# A nanobody against UDP-2,3-diacylglucosamine hydrolase, mutation by mutation

The starting design is a 124-residue nanobody (VHH) modeled against a helical patch of UDP-2,3-diacylglucosamine hydrolase from Pseudomonadota, an enzyme of lipid A biosynthesis.

Target sequence: MASWFIADLHLDSSRPESIYCLFEFCSYLQGSQARADALYILGDFFEYWIGDDVLDTPQGQPIRPIVAALAQLKQSGVAVYFIHGNRDFLIGEQFANLSGCELLPEQQVIDLYGTPTLLMHGDSLCTNDVEYQQTRALFRSPDWQAQLMNLSIPERLERAQALRMESQARTRSKAETILDVNQAAVEAVMREYAVTCLIHGHTHRPAVHQFDLDGKTVQRVVLGDWYQTSSFLRVDQHGLNLLKQFE

Starting nanobody: QVQLQQSGGGLVQAGGSLRLSCAASGRTSSISAVGWFRQAPGKEREFVGGIALTLGLTTYADSVRGRFTISRDDAKATVYLQMNSLKPEDTAVYYCATATSMYGLGLPESYEIWGQGTQVTVSS

Here is the predicted structure of the unmutated complex.
Amino acid sequence: MASWFIADLHLDSSRPESIYCLFEFCSYLQGSQARADALYILGDFFEYWIGDDVLDTPQGQPIRPIVAALAQLKQSGVAVYFIHGNRDFLIGEQFANLSGCELLPEQQVIDLYGTPTLLMHGDSLCTNDVEYQQTRALFRSPDWQAQLMNLSIPERLERAQALRMESQARTRSKAETILDVNQAAVEAVMREYAVTCLIHGHTHRPAVHQFDLDGKTVQRVVLGDWYQTSSFLRVDQHGLNLLKQFE
Amino acid sequence: QVQLQQSGGGLVQAGGSLRLSCAASGRTSSISAVGWFRQAPGKEREFVGGIALTLGLTTYADSVRGRFTISRDDAKATVYLQMNSLKPEDTAVYYCATATSMYGLGLPESYEIWGQGTQVTVSS
């Protein structure tokens, strides 16, 4: 049996190829070859999420097939878990109920075939990017979110597009060493949760990193994004594989 | 290209109220955020609150939350800081500042243009 991990799909109607890939992947996970126990979605599944109430509006029509694909996967017996990212932190219980996803906290420890493993989106580890960390705390605050939810659906869509453009501009102005995870922050969180494996996304730099932490060899696994190609992590009792294709 | 003019400070008794104004002129369409900062004698400059203009959303430092309110008048290109229930520890020079991005709203280094400062003195 295997557990599968994805992140940073940034699904949007302007990139139907990624949506089709998700549908094919969900179908594959239902089959016997995948041997899937669970699917873990580690955030930024959508390019943006403006609130669950969009699902009750015409603007939610492109989202409904995606929700249905996850629901069918759950109904087939594959557990589906979701950790919020910086683009879709407004995902709430209506999405979870309709999709069959279980919403996990920002930092979740699991027993991954005998290995204590920490799951997170990864953006909170980018502590060199002080501007981003301050903005992250703002966006996740209840007062800020309440103000945003008082806007109409069309108004929220306008704001989401403006924020996306601004985020891209800020990212282009920063060095890679600022944008990547801070190694000391990685080590601190792995010590805090007493894990030997960390799986996260966000940085769009898929890799398996091994290093020494307090006399033990530990791993940090980074999931890739789906902007130009797909990226998947499969883990079973024999190890982990970071894949560009699921088959 | 953007100029800021502050007004509205002064002396007030504890428990009183003041409203500070930050009027912008020039290419004001480039302004995405306005922040309010304050600096007491011998202390470091601290964030008071800010508004992301393109979003119409506000945030405040914990020390002033519930007492201070930021509002805007787009016709006058002016942002206001309404300060209620003032305490002697609110005594400081208050600065408004503008940025072309809402990212880093609470960080003084994210702001490009600064007002001249307005003294607020709260007597006990």

The structures here are all computed, so read every outcome as a prediction rather than a measurement. Numbering runs sequentially along each chain and follows no antibody scheme.

The nanobody's CDR2 rests against target Leu138, Trp144, Gln147, Leu148, Arg159 and Leu163. Its CDR3 runs along target residues 130 to 139 and also reaches Trp144, Glu166, Ser167 and Arg170. Framework Arg65 adds a salt bridge to target Asp143.

Each variant mutates the nanobody and is compared with the working design, meaning the best one so far.

## 1. L57W

L57W, in CDR2, is far inferior to the starting design by the score. Leu57 packs against target Trp144, Gln147 and Leu148, whereas the tryptophan variant has no reliable pose. The indole may be too bulky for that space.

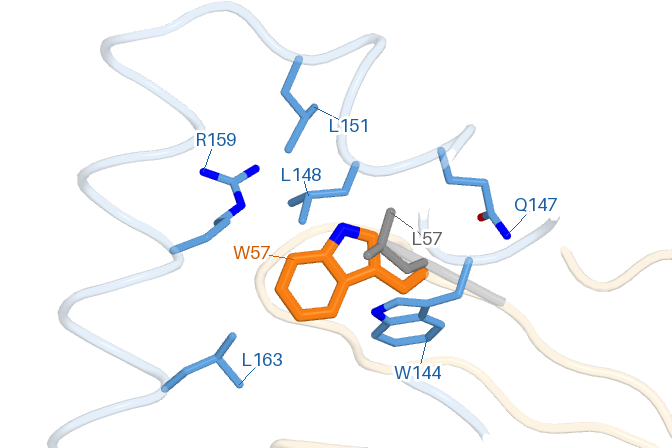
L57W laid onto the earlier pose near target Trp144, Gln147 and Leu148, with the old side chain gray, the new one orange and target residues blue. Only one of the repeated predictions is pictured each time, with dashes for its possible hydrogen bonds; the text goes by what most predictions agree on, which may be fewer bonds.

## 2. Y103L

By the score, Y103L in CDR3 is much inferior. Tyr103 lies against target Thr135, Glu166, Ser167 and Arg170, and with leucine the model cannot place the nanobody confidently. A broad ring with a polar tip plausibly spans these residues better than a shorter aliphatic group.

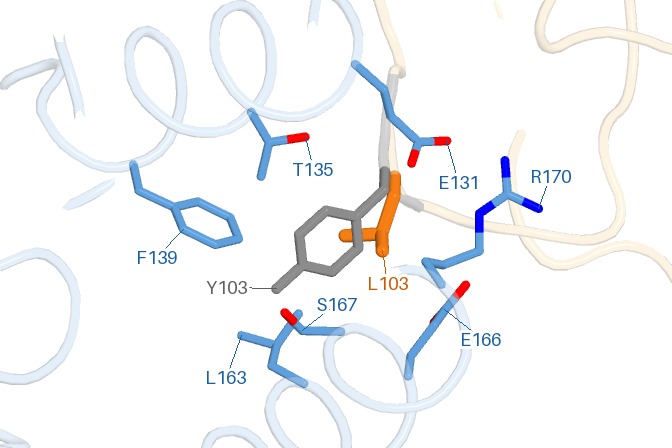
Y103L with target Thr135, Glu166, Ser167 and Arg170.

## 3. G106E

G106E, also in CDR3, is superior by the score and becomes the working design. Gly106 offers only a backbone hydrogen bond to target Gln134. Glutamate keeps it, adds further hydrogen bonding and packs against the same residue.

Elsewhere, nanobody Leu105 gains packing on target Leu138 and nanobody Ser110 bonds to target Glu131, while nanobody Ser101 loses its bond to target Glu166. The fuller engagement of Gln134 probably contributes to the gain.

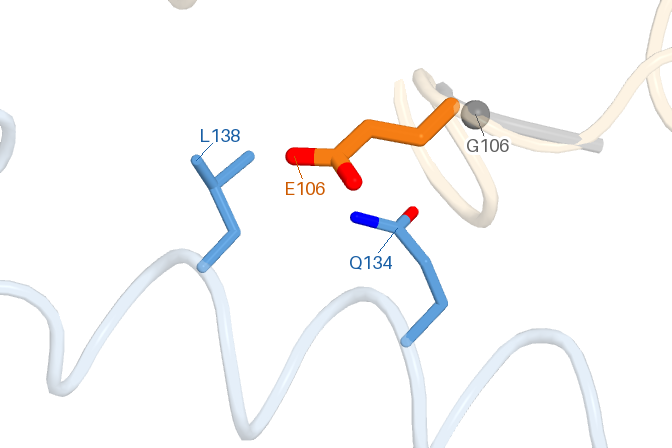
G106E beside target Gln134 and Leu138.

## 4. L105V

Next door, L105V proves far inferior by the score. Valine retains the backbone hydrogen bond to target Gln134 but gives up leucine's packing on Leu138 and Trp144, presumably because it is too short. Nanobody Leu55 picks up target Phe139 and the Ser101 bond to target Glu166 returns, but these do not compensate.

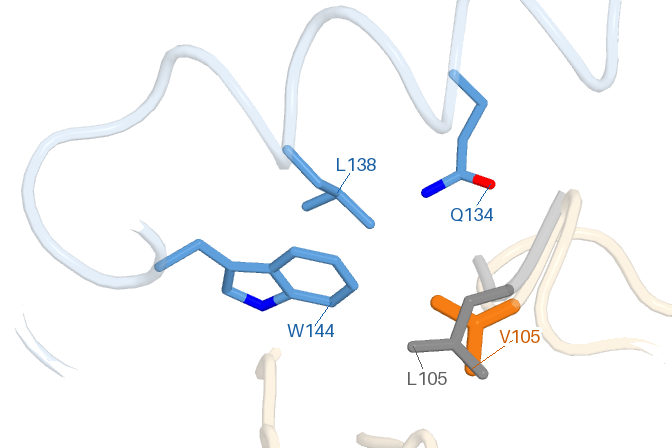
L105V with target Gln134, Leu138 and Trp144.

## 5. G104D

The score rates the CDR3 mutation G104D as greatly inferior. Gly104 hydrogen-bonds through its backbone to target Thr135, and the aspartate variant yields no dependable complex. A side chain may crowd this close approach, or the loop may need a conformation that favors glycine.

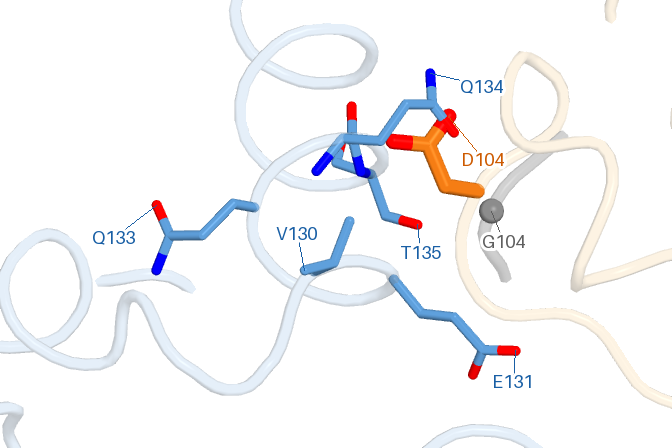
G104D laid onto the earlier pose near target Glu131, Gln134 and Thr135.

## 6. S101A

S101A, in CDR3, comes out far inferior by the score. In the working design Ser101 packs against target Arg170, and with alanine the pose becomes uncertain. That contact hardly explains so large an effect, though the hydroxyl, which bonds to target Glu166 in some models, may matter.

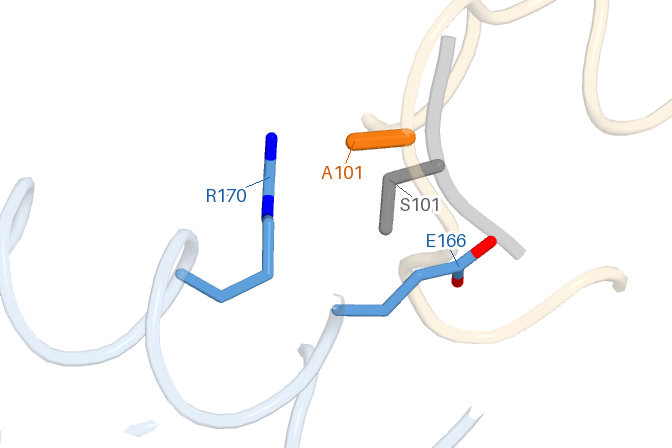
S101A laid onto the earlier pose beside target Glu166 and Arg170.

## 7. T54N

T54N, in CDR2, is about level by the score and is not kept. Thr54 only grazes target Arg159 and Glu166 in the working design, and asparagine only grazes Arg159. Nanobody Ser101 regains its bond to target Glu166 as Ser110 loses its bond to target Glu131. The position seems peripheral enough to accept either polar residue.

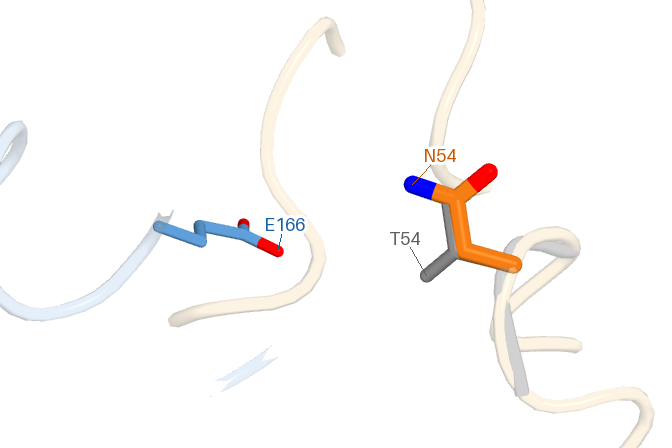
T54N near target Glu166.

## 8. T59Y

With T59Y in CDR2, the design is inferior by a wide margin on the score. Thr59 sits against target Leu138 and Trp144, while tyrosine leaves the binding mode unresolved. The likeliest reading is that a compact side chain fits here and a large ring does not.

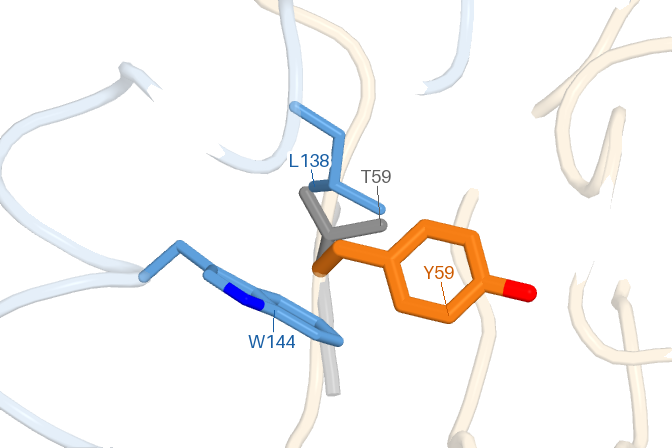
T59Y with target Leu138 and Trp144.

## 9. M102F

The score finds M102F, in CDR3, superior, and it joins G106E in the working design. Methionine packs on target Phe139, Trp144 and Leu163 and makes a backbone hydrogen bond to Glu166. Phenylalanine instead packs on Leu163 and Glu166.

Nanobody Ser101 recovers its bond to target Glu166, but three nanobody-to-target contacts go: Leu57 with Leu148, Thr59 with Trp144, and Ser110 with Glu131. The contacts alone do not explain the improvement. Perhaps the rigid ring seats better than a flexible methionine.

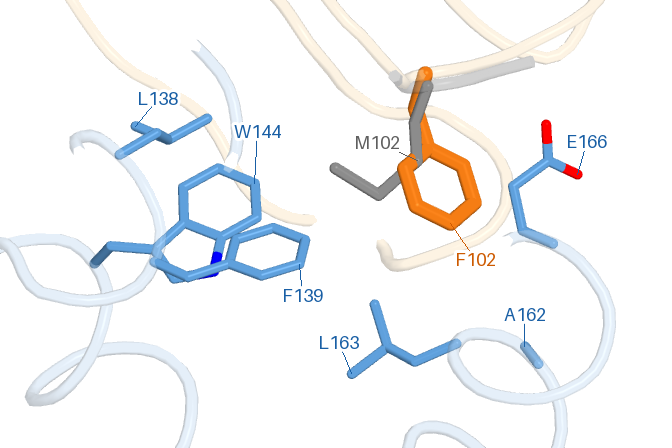
M102F among target Phe139, Trp144, Leu163 and Glu166.

## 10. G104H

G104H is much inferior to the updated working design by the score. Where glycine makes its backbone bond to target Thr135, histidine gives no trustworthy pose. Two chemically different replacements now behave alike, which points to space or backbone geometry more than charge.

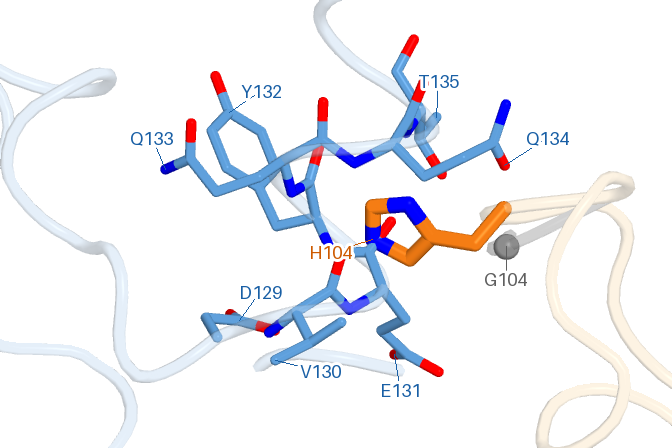
G104H laid onto the earlier pose near target Glu131, Gln134 and Thr135.

## 11. L105Q

By the score, L105Q is far inferior. The backbone bond to target Gln134 survives, but the packing on Leu138 disappears, and nanobody Leu55 loses target Trp144. Glutamine is long enough but polar, and valine is nonpolar but short, so the position appears to need both reach and hydrophobicity.

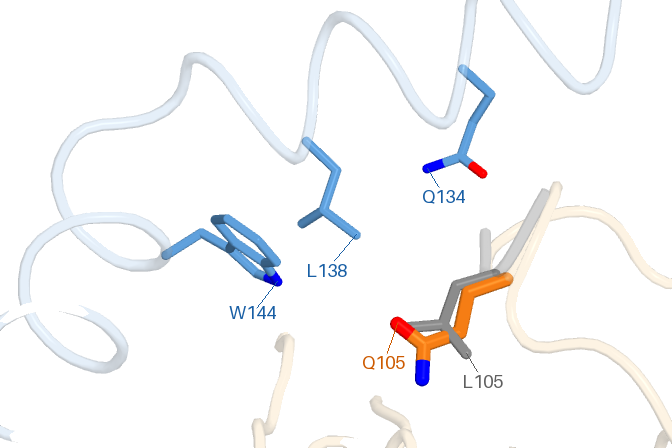
L105Q with target Gln134, Leu138 and Trp144.

## 12. L107V

Shortening a CDR3 side chain with L107V gives a greatly inferior design by the score. Leucine covers target Val130, Glu131 and Gln134, while valine reaches only Gln134. The extra carbon probably lets leucine cover this stretch of helix.

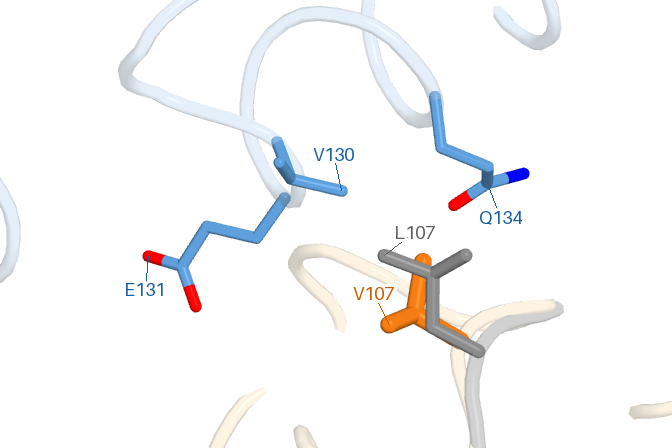
L107V against target Val130, Glu131 and Gln134.

## 13. E106D

E106D keeps the charge and is far inferior by the score. Aspartate still packs on target Gln134 but loses the backbone hydrogen bond that both glycine and glutamate make. Nanobody Ser101 also comes off target Arg170. Charge alone seems insufficient, and a carboxylate closer to the backbone may disturb the loop.

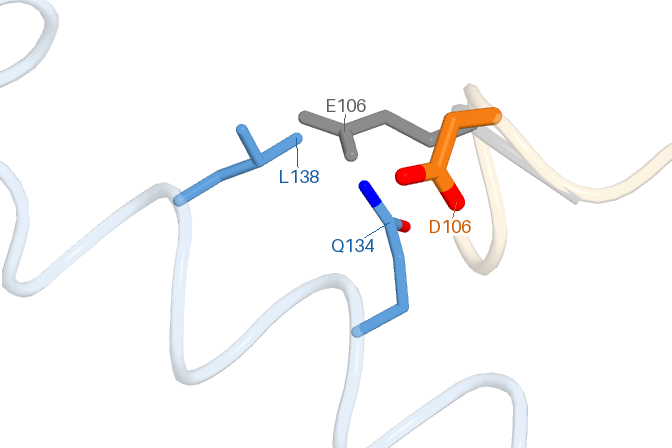
E106D beside target Gln134 and Leu138.

## 14. L57N

The score places L57N as much inferior. Leu57 now packs on target Trp144 and Gln147, and the similarly sized but polar asparagine produces no convincing pose. Together with the tryptophan result, this suggests a need for a medium-sized hydrophobic residue.

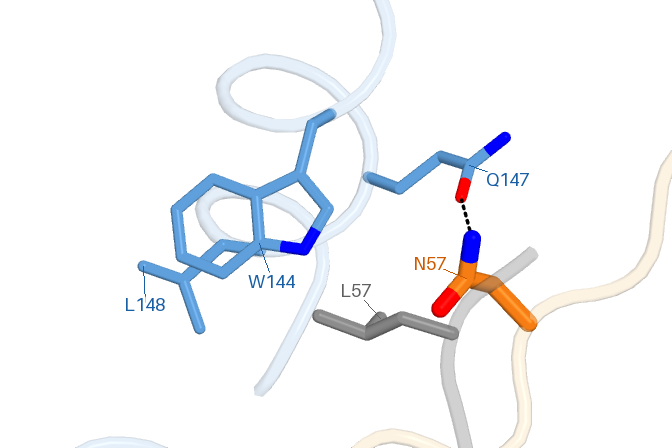
L57N with target Trp144, Gln147 and Leu148.

## 15. Y103N

Y103N ends up far inferior by the score. Asparagine hydrogen-bonds to target Thr135 and packs on Thr135 and Arg170, but lacks tyrosine's contacts with Glu166 and Ser167.

CDR2 contacts shift too: Leu55 trades target Trp144 for Phe139, Leu57 regains target Leu148, and Thr58 makes a backbone bond to target Trp144. As with leucine, a smaller side chain apparently cannot replace the ring's coverage.

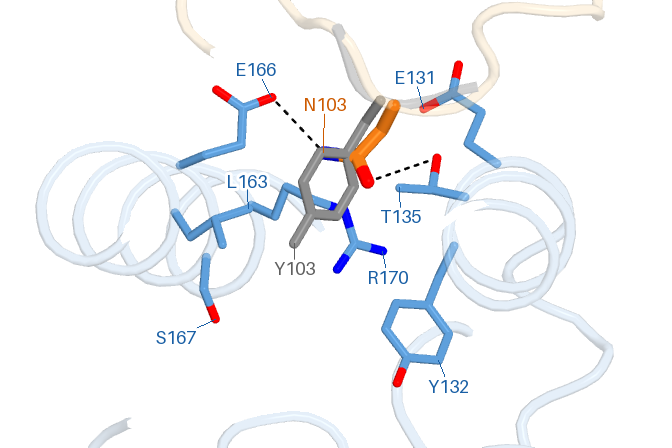
Y103N with target Thr135, Glu166, Ser167 and Arg170.

## 16. G56S

G56S, in CDR2, roughly ties by the score, so glycine stays. Gly56 has no consistent target contact, and serine merely brushes target Gln147 and Arg159.

Nearby, nanobody Leu55 exchanges target Trp144 and Leu163 for Phe139, and Leu57 gains target Leu148. Nanobody Thr58 drops a hydrogen bond to target Gln147 and gains a backbone bond to Trp144. These changes seem to cancel out.

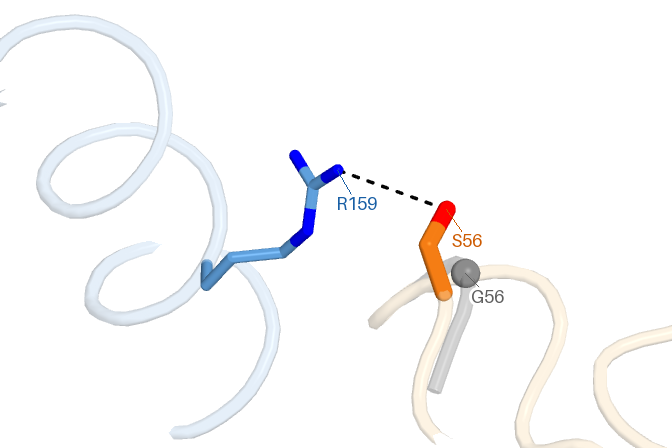
G56S near target Arg159.

## 17. F102A

F102A is far inferior by the score. It removes the ring that packs on target Leu163 and Glu166, and no well-defined pose remains. Since methionine and phenylalanine both support a complex, the position likely needs substantial hydrophobic bulk.

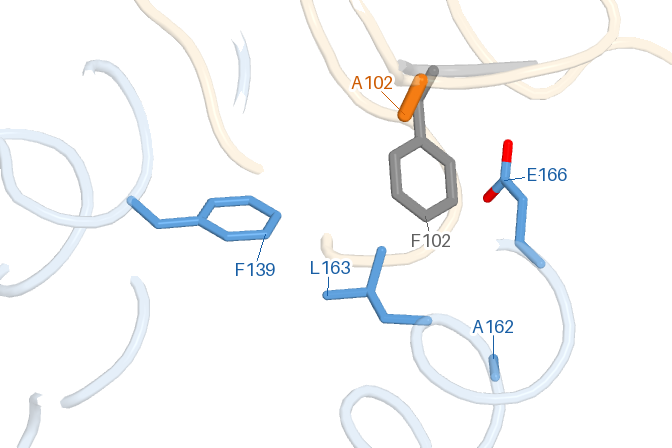
F102A with target Phe139, Ala162, Leu163 and Glu166.

## The final design and what this target wants

The best design overall is G106E/M102F. It is far superior to the start by the score, and its interface is predicted with confidence.

Final nanobody: QVQLQQSGGGLVQAGGSLRLSCAASGRTSSISAVGWFRQAPGKEREFVGGIALTLGLTTYADSVRGRFTISRDDAKATVYLQMNSLKPEDTAVYYCATATSFYGLELPESYEIWGQGTQVTVSS

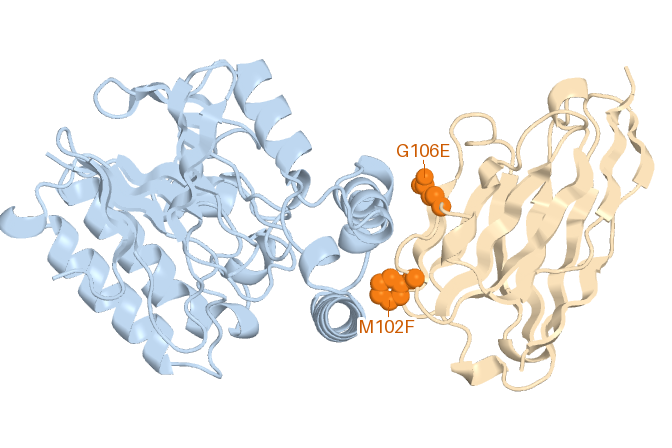
The whole final complex, with the target pale blue, the nanobody pale orange and the side chains that differ from the start as orange spheres.

The predictions favor a closely fitted CDR3. On one side, they prefer a hydroxyl at nanobody Ser101 for target Glu166, an aromatic Phe102 against target Leu163 and Glu166, and Tyr103 spanning target Thr135, Glu166, Ser167 and Arg170. On the other, they prefer Gly104 for the backbone bond to target Thr135, Leu105 to reach target Leu138, Glu106 against target Gln134, and Leu107 over target Val130, Glu131 and Gln134.

In CDR2, they favor the medium-sized hydrophobic Leu57 against target Trp144 and the compact Thr59 against target Leu138. Nanobody Leu55, Thr58 and framework Arg65 also carry contacts, though none is tested by mutation. Positions 54 and 56 each tolerate the small polar replacement tried, without benefit.

For predicted binding, avoid large rings at nanobody positions 57 and 59, polar amides at 57 and 105, and side chains at 104. Avoid trimming positions 101 to 103 or 105 to 107 as well, since even leucine to valine or glutamate to aspartate carries a large predicted cost on this surface.